Engineer: The target is a putative pre-16S rRNA nuclease from Eubacteriales.

Target sequence: MRMMAVDYGDVRTGVAFCDVREMLATAYDTVEERYAPKLAEKLAALAKAEKAEQIVVGLPRNMDGSYGYRCDACRRLGDLLSELTGLPVVYQDERLTTVLAYDLLSAGNVHGKKSKKQVDAVSASVILQSYLDSHR

Starting binder: QNLSRREVLLRFSAAMYVARKEGWSPEQLAAEKDKWVRANAGDPILVELLREMHEQIMEQVAR

The two are predicted to dock like this:
């Protein structure tokens, strides 16, 4: 099943896809959009174009396991995406995803300033890969 | 001793994503994949996964 994952951000939202065999997640791109209904329209169009069959939305959690204040916003985005696409929407815990994404970019070959521009899509790929590993 | 297969694949995915956004050619992306394959030649399963991830990335770039 090909899945689209999103790491919802106030300014930039990261997007990743996996292969139909559910083995490997790859960072795809970012979407700059502050207005959630318009963002959902853009993401729904991407999901359709890339033939996604499920959407994974990251849920921010604090280090202590409590949900961060953006969880309601992420759930509302998930509801919009479910409505627009008719696809199943599932949620994945994303504790420390941003920190891990920066670490992955640094270790992979990327210098600091360029890493900041790319971190959101990499974070989405970490979310998706964690989901795939947990559901095998 | 070293990174798990998961960690290697995540780092490779990130490196390939940045290279794509920097405008690297398909040939440059393939050469970068080959470097990662050689660095991990002792793990045939990881080598296969690196090649599959590269193929997936190239399909996303192509229409």
């Amino acid at each position: 099943m090909r899945m689209m994952a999103v790491d919802y951000g106030d300014v930039r939202t990261g997007v990743a896809f996996c292969d139909v065999r559910e083995m490997l997640a790859t960072a795809y791109d970012t979407v700059e959009e502050r207005y959630a209904p318009k963002l959902a329209e853009k993401l729904a169009a991407l999901a359709k174009a890339e033939k996604a069959e499920q959407i994974v939305v990251g849920l921010p959690r604090n280090m202590d396991g409590s949900y961060g204040y953006r969880c309601d916003a992420c759930r509302r985005l998930g509801d919009l995406l479910s409505e627009l696409t008719g696809l199943p929407v599932v949620y994945q815990d994303e504790r420390l995803t941003t920190v891990l994404a920066y670490d992955l970019l640094s270790a992979g070959n990327v210098h600091g300033k360029k890493s900041k521009k790319q971190v959101d899509a990499v974070s989405a790929s970490v979310i998706l890969q964690s989901y795939l590993d947990s559901h095998r | 001793q070293n990174l798990s297969r998961r960690e290697v694949l995540l780092r490779f995915s990130a490196a390939m994503y940045v290279a794509r956004k920097e405008g690297w050619s398909p040939e440059q992306l393939a050469a970068e994949k080959d470097k990662w394959v050689r660095a991990n030649a002792g793990d045939p399963i990881l080598v296969e996964l690196l090649r599959e991830m590269h193929e997936q990335i190239m399909e996303q770039v192509a229409r």

Analyst: Every structure and effect here is computed by a prediction model, not measured.

Engineer: What is the expected affinity change for L10F with A15K, both in the binder's first helix?

Analyst: A predicted decrease, so the starting design remains the baseline. Binder L10 rests against target L104 and Q129, and binder A15 against target G108. Both replacements are larger and may crowd these spots, but the variant has no reliable placement to show it.

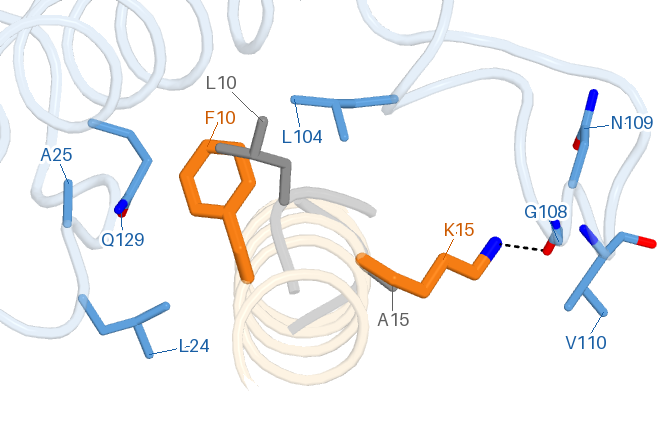
L10F and A15K near target L104, G108 and Q129, with old side chains gray, new ones orange and target residues blue. These views use one predicted model apiece and draw its polar contacts as dashes; the text counts only contacts that most of the models share.

Engineer: Would you expect K21R with E52Q to help the binder engage?

Analyst: No, it should hinder engagement. Binder K21 forms a salt bridge with target D29, and binder E52, in the third helix, forms one with target R21. Arginine reshapes one charge and glutamine removes the other, so either pairing could suffer.

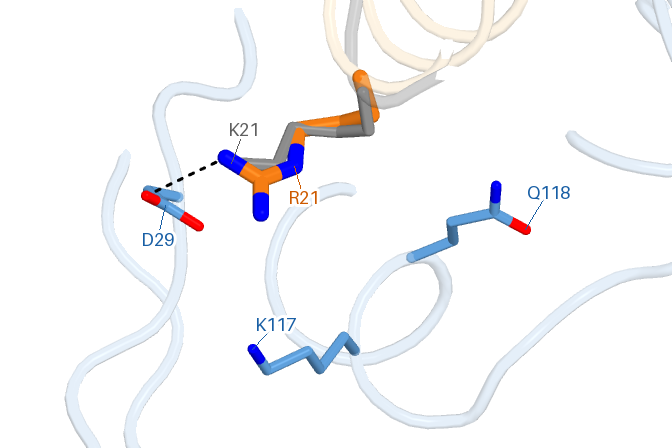
Binder K21R with target D29, K117 and Q118.

Engineer: Does A15V with R20Q weaken or strengthen the association?

Analyst: It is predicted to weaken it. Binder R20 hydrogen-bonds to the backbone of target A27 and Y28, on a strand. The shorter glutamine may not reach, or valine may crowd target G108. The new contacts are uncertain.

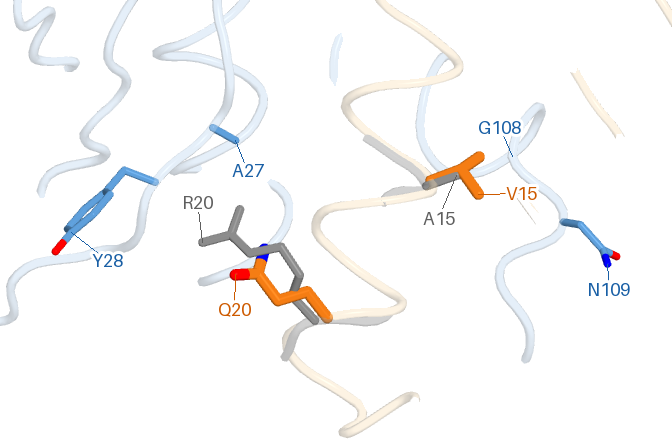
A15V and R20Q with target A27, Y28, G108 and N109.

Engineer: Does L10I with E52D retain, exceed or fall short of the baseline's binding?

Analyst: It falls short in the prediction, although both changes are conservative. Isoleucine branches earlier and may fit target L104 less well, while aspartate has less reach toward target R21. Geometry may matter as much as chemical class.

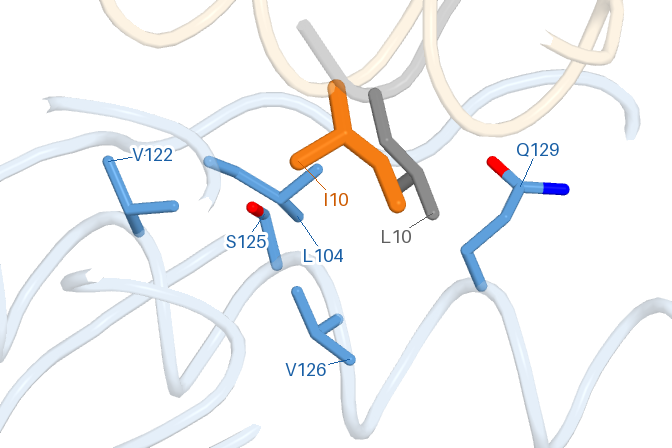
L10I with target L104, V122, V126 and Q129.

Engineer: How should affinity respond to A15V with Y17W?

Analyst: It is expected to fall. Binder Y17 lies among target A27, Y28, D29, Q118 and A121, and hydrogen-bonds to that glutamine. Tryptophan is bulkier and lacks the hydroxyl, but A15V has already appeared in a losing pair, so the blame is unclear.

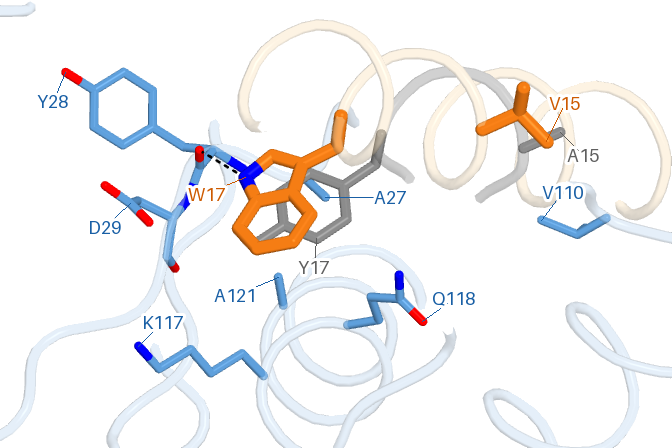
Y17W and A15V with target Y28, D29, V110 and Q118.

Engineer: Would Y17W help if paired with E52F?

Analyst: No, the model has this pair hindering engagement. Phenylalanine cannot keep the salt bridge to target R21, and tryptophan may again be too large for the tyrosine's niche. Neither round isolates Y17W.

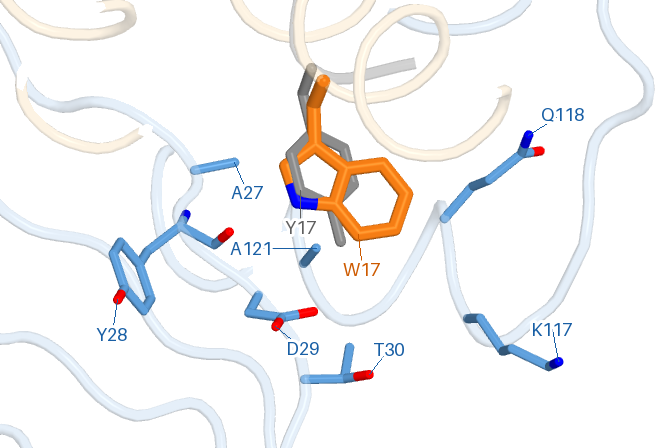
Y17W with target A27, Y28, D29, Q118 and A121.

Engineer: Is the association stronger or weaker with V18M and Q56Y?

Analyst: Weaker, as modelled. Binder V18 touches target V110 and Q118. Binder Q56, in the third helix, meets target D19 and hydrogen-bonds to the backbone of target L24. A longer chain at 18 or a rigid ring at 56 may fit poorly, though neither can be placed with confidence.

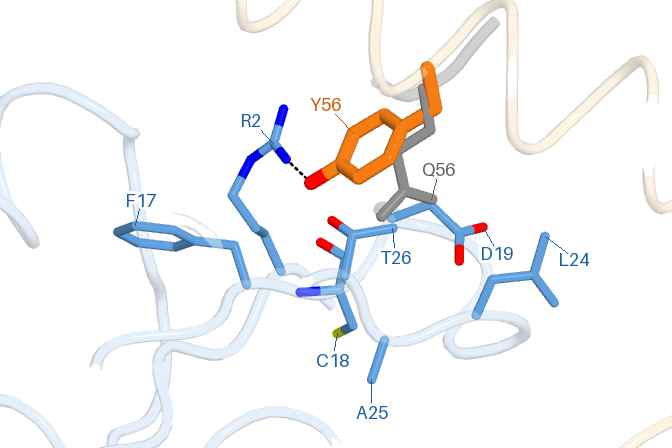
Q56Y with target C18, D19, L24 and T26.

Engineer: Where does E22Y with R63H stand against the baseline?

Analyst: Its predicted binding falls short. Binder E22 makes a salt bridge with target K114, and the binder's terminal R63 makes one with target E50. Tyrosine and a mostly neutral histidine would probably give up both attractions.

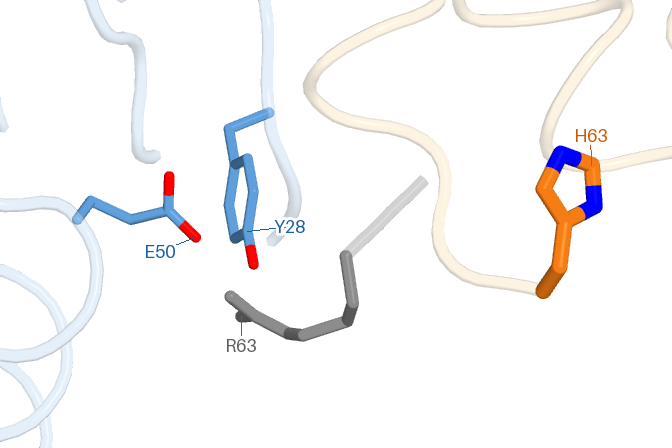
R63H, with the variant laid onto the earlier design's pose, beside target Y28 and E50.

Engineer: What affinity change do you expect from R6K with Q60R?

Analyst: A computed decrease. Binder R6 hydrogen-bonds to target S130 and pairs with target D133, which lysine may struggle to do at once. Binder Q60 hydrogen-bonds to target T26 and leans on target Y28, where arginine may be too long.

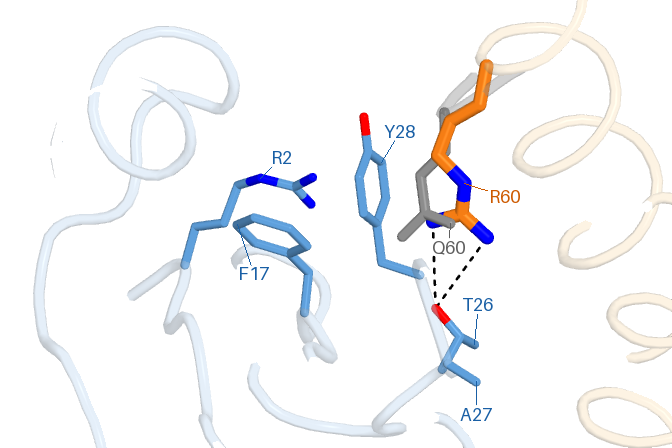
Q60R with target R2, F17, T26 and Y28.

Engineer: Should E22V with E52V help engagement?

Analyst: No, it is predicted to hinder it. Valine cannot replace the glutamates' salt bridges to target K114 and R21. Every pair that has altered either glutamate has lost, which suggests that both their charge and their reach are useful.

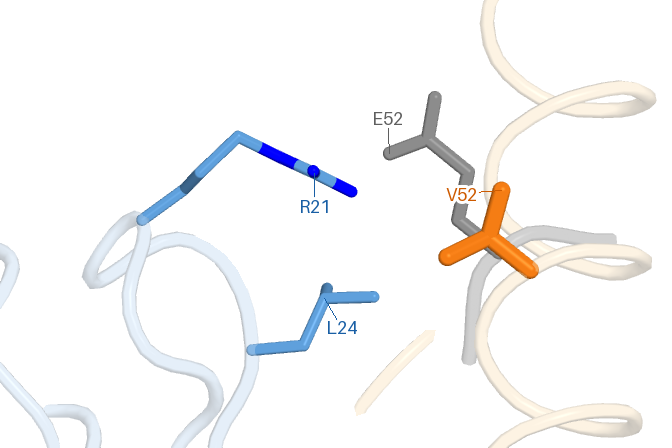
E52V with target R21 and L24.

Engineer: Does L10F with Y17N strengthen or weaken the association?

Analyst: It weakens it greatly in the prediction. Asparagine is too small to span the target's strand and helix, from Y28 to A121, as the tyrosine does. L10F did less badly alongside A15K, which points toward the lost ring without proving it.

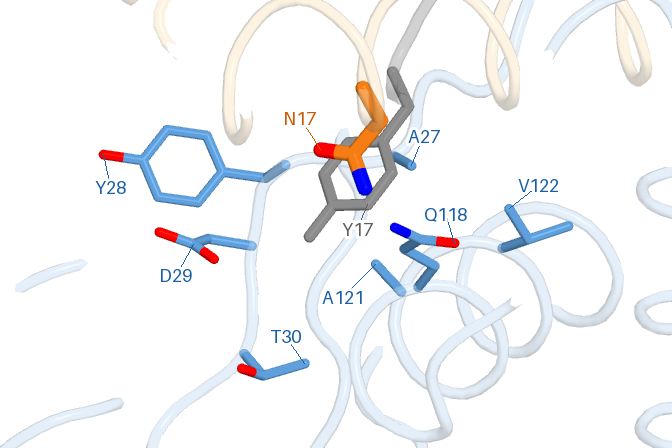
Y17N with target A27, Y28, D29, Q118 and A121.

Engineer: Does R11D with Q60S match, beat or trail the baseline?

Analyst: Its predicted binding trails by a wide margin. Binder R11 lies against target L104 and A107, a nonpolar patch that a short, charged aspartate should suit poorly. Serine at 60 may also fail to reach target T26 and Y28.

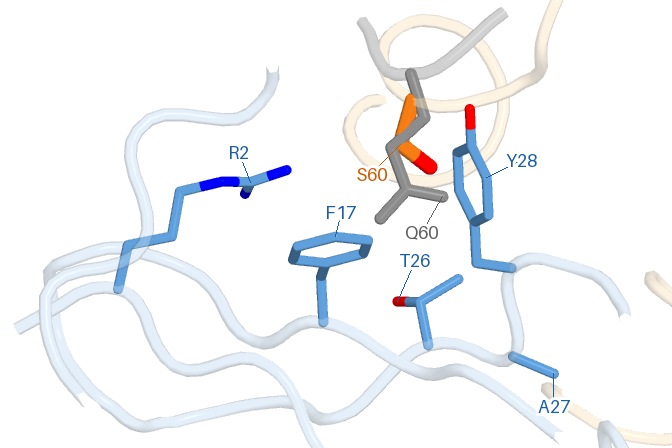
Q60S with target F17, T26, A27 and Y28.

Engineer: What should A15M with R63Y do to affinity?

Analyst: Lower it, according to the model. Tyrosine lacks the charge to pair with target E50, and methionine adds bulk by target G108. Lysine, valine and methionine at binder position 15 have all been in losing pairs, so space there may be tight.

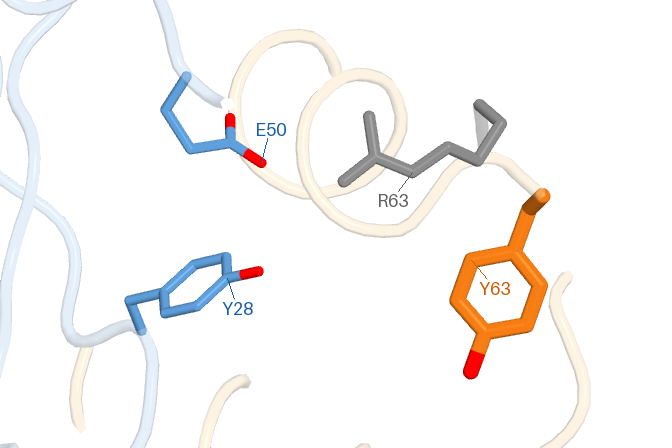
R63Y, with the variant overlaid on the earlier design's pose, beside target Y28 and E50.

Engineer: Would you expect R11M with R63Q to aid engagement?

Analyst: No, predicted engagement is poorer, and the baseline is still the starting design. Methionine could plausibly cover target L104 and A107, so the lost charge opposite target E50 is a suspect. With no dependable structure, that remains a guess.

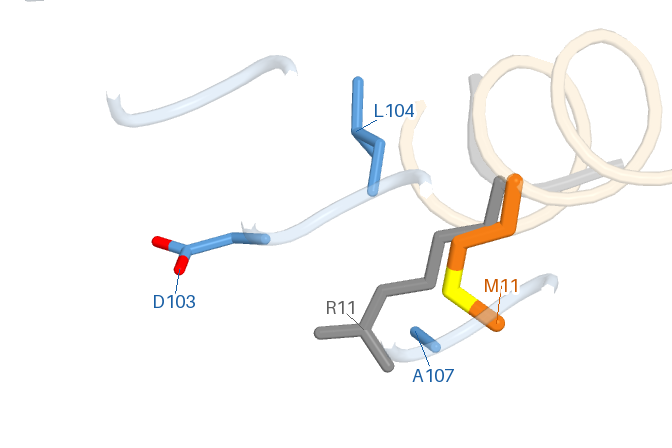
R11M with target D103, L104 and A107.

Engineer: Does A30R with Q56M weaken or strengthen the association?

Analyst: It is predicted to strengthen it, and both changes enter the baseline. Binder M56 gives up glutamine's hydrogen bond but still touches target D19 and L24, and adds target C18 and T26. A flexible nonpolar chain may settle onto this surface better than glutamine or a rigid tyrosine. Binder position 30, in the second helix, has no lasting target contact before or after. That makes Q56M the likelier cause, though the two are not separated.

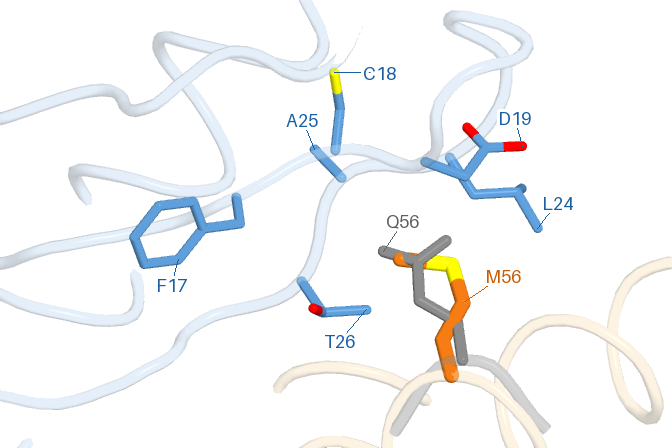
Q56M with target C18, D19, L24 and T26.

Engineer: Does adding S13N and W36Y retain, exceed or fall short of this baseline's binding?

Analyst: It far exceeds it in the prediction, and both changes are kept. Binder S13, in the first helix, only grazes target A25, T26 and A27. Asparagine sits against target T26 and hydrogen-bonds to both the target's A27 backbone and its S125, linking strand and helix. That plausibly outweighs a lost contact between binder L10 and target V126. Binder position 36, in the second helix, makes no consistent target contact as either residue, so contacts cannot explain any share it has.

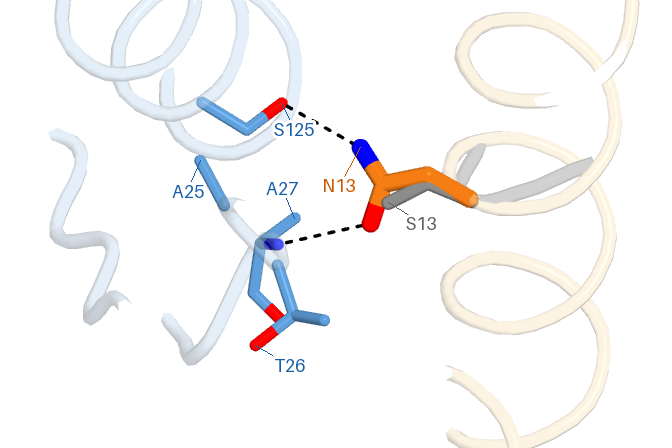
S13N with target A25, T26, A27 and S125.

Engineer: Which design is best overall?

Analyst: The one carrying S13N, A30R, W36Y and Q56M. Its predicted binding is far better than the start's, and its interface is modelled with confidence.

Final binder: QNLSRREVLLRFNAAMYVARKEGWSPEQLRAEKDKYVRANAGDPILVELLREMHEMIMEQVAR

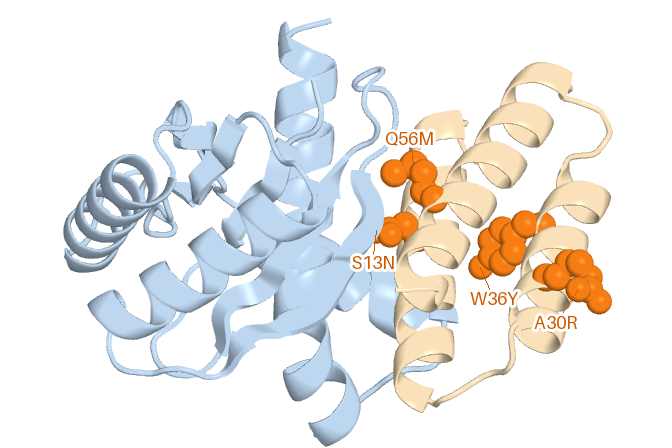
The whole final complex, with the target pale blue, the binder pale orange and the side chains that differ from the start as orange spheres.

Engineer: What does this target want from a binder?

Analyst: The predictions favor close coverage of the target's L24 to D29 stretch and the helices beside it. On the binder's first helix, that means asparagine at 13 to hydrogen-bond to both strand and helix, tyrosine at 17 to span them, and arginine at 20 to reach the strand's backbone. Nonpolar binder L9, L10, A14 and V18 cover target L24, L104, V122 and V110. On the third helix, a flexible methionine at 56 joins binder L49, M53 and I57 over target L24 and T26, while binder Q60 hydrogen-bonds to that threonine.

Around this core, the predictions favor long, complementary charges: binder R6, K21, E22, E52 and R63 opposite target D133, D29, K114, R21 and E50, respectively. They argue against removing or reshaping those charges, enlarging binder A15, or replacing binder L10 or Y17. The largest predicted losses come with shorter side chains at binder position 17, or at 11 and 60 together. Every change comes in a pair, so each preference at a single position remains an inference.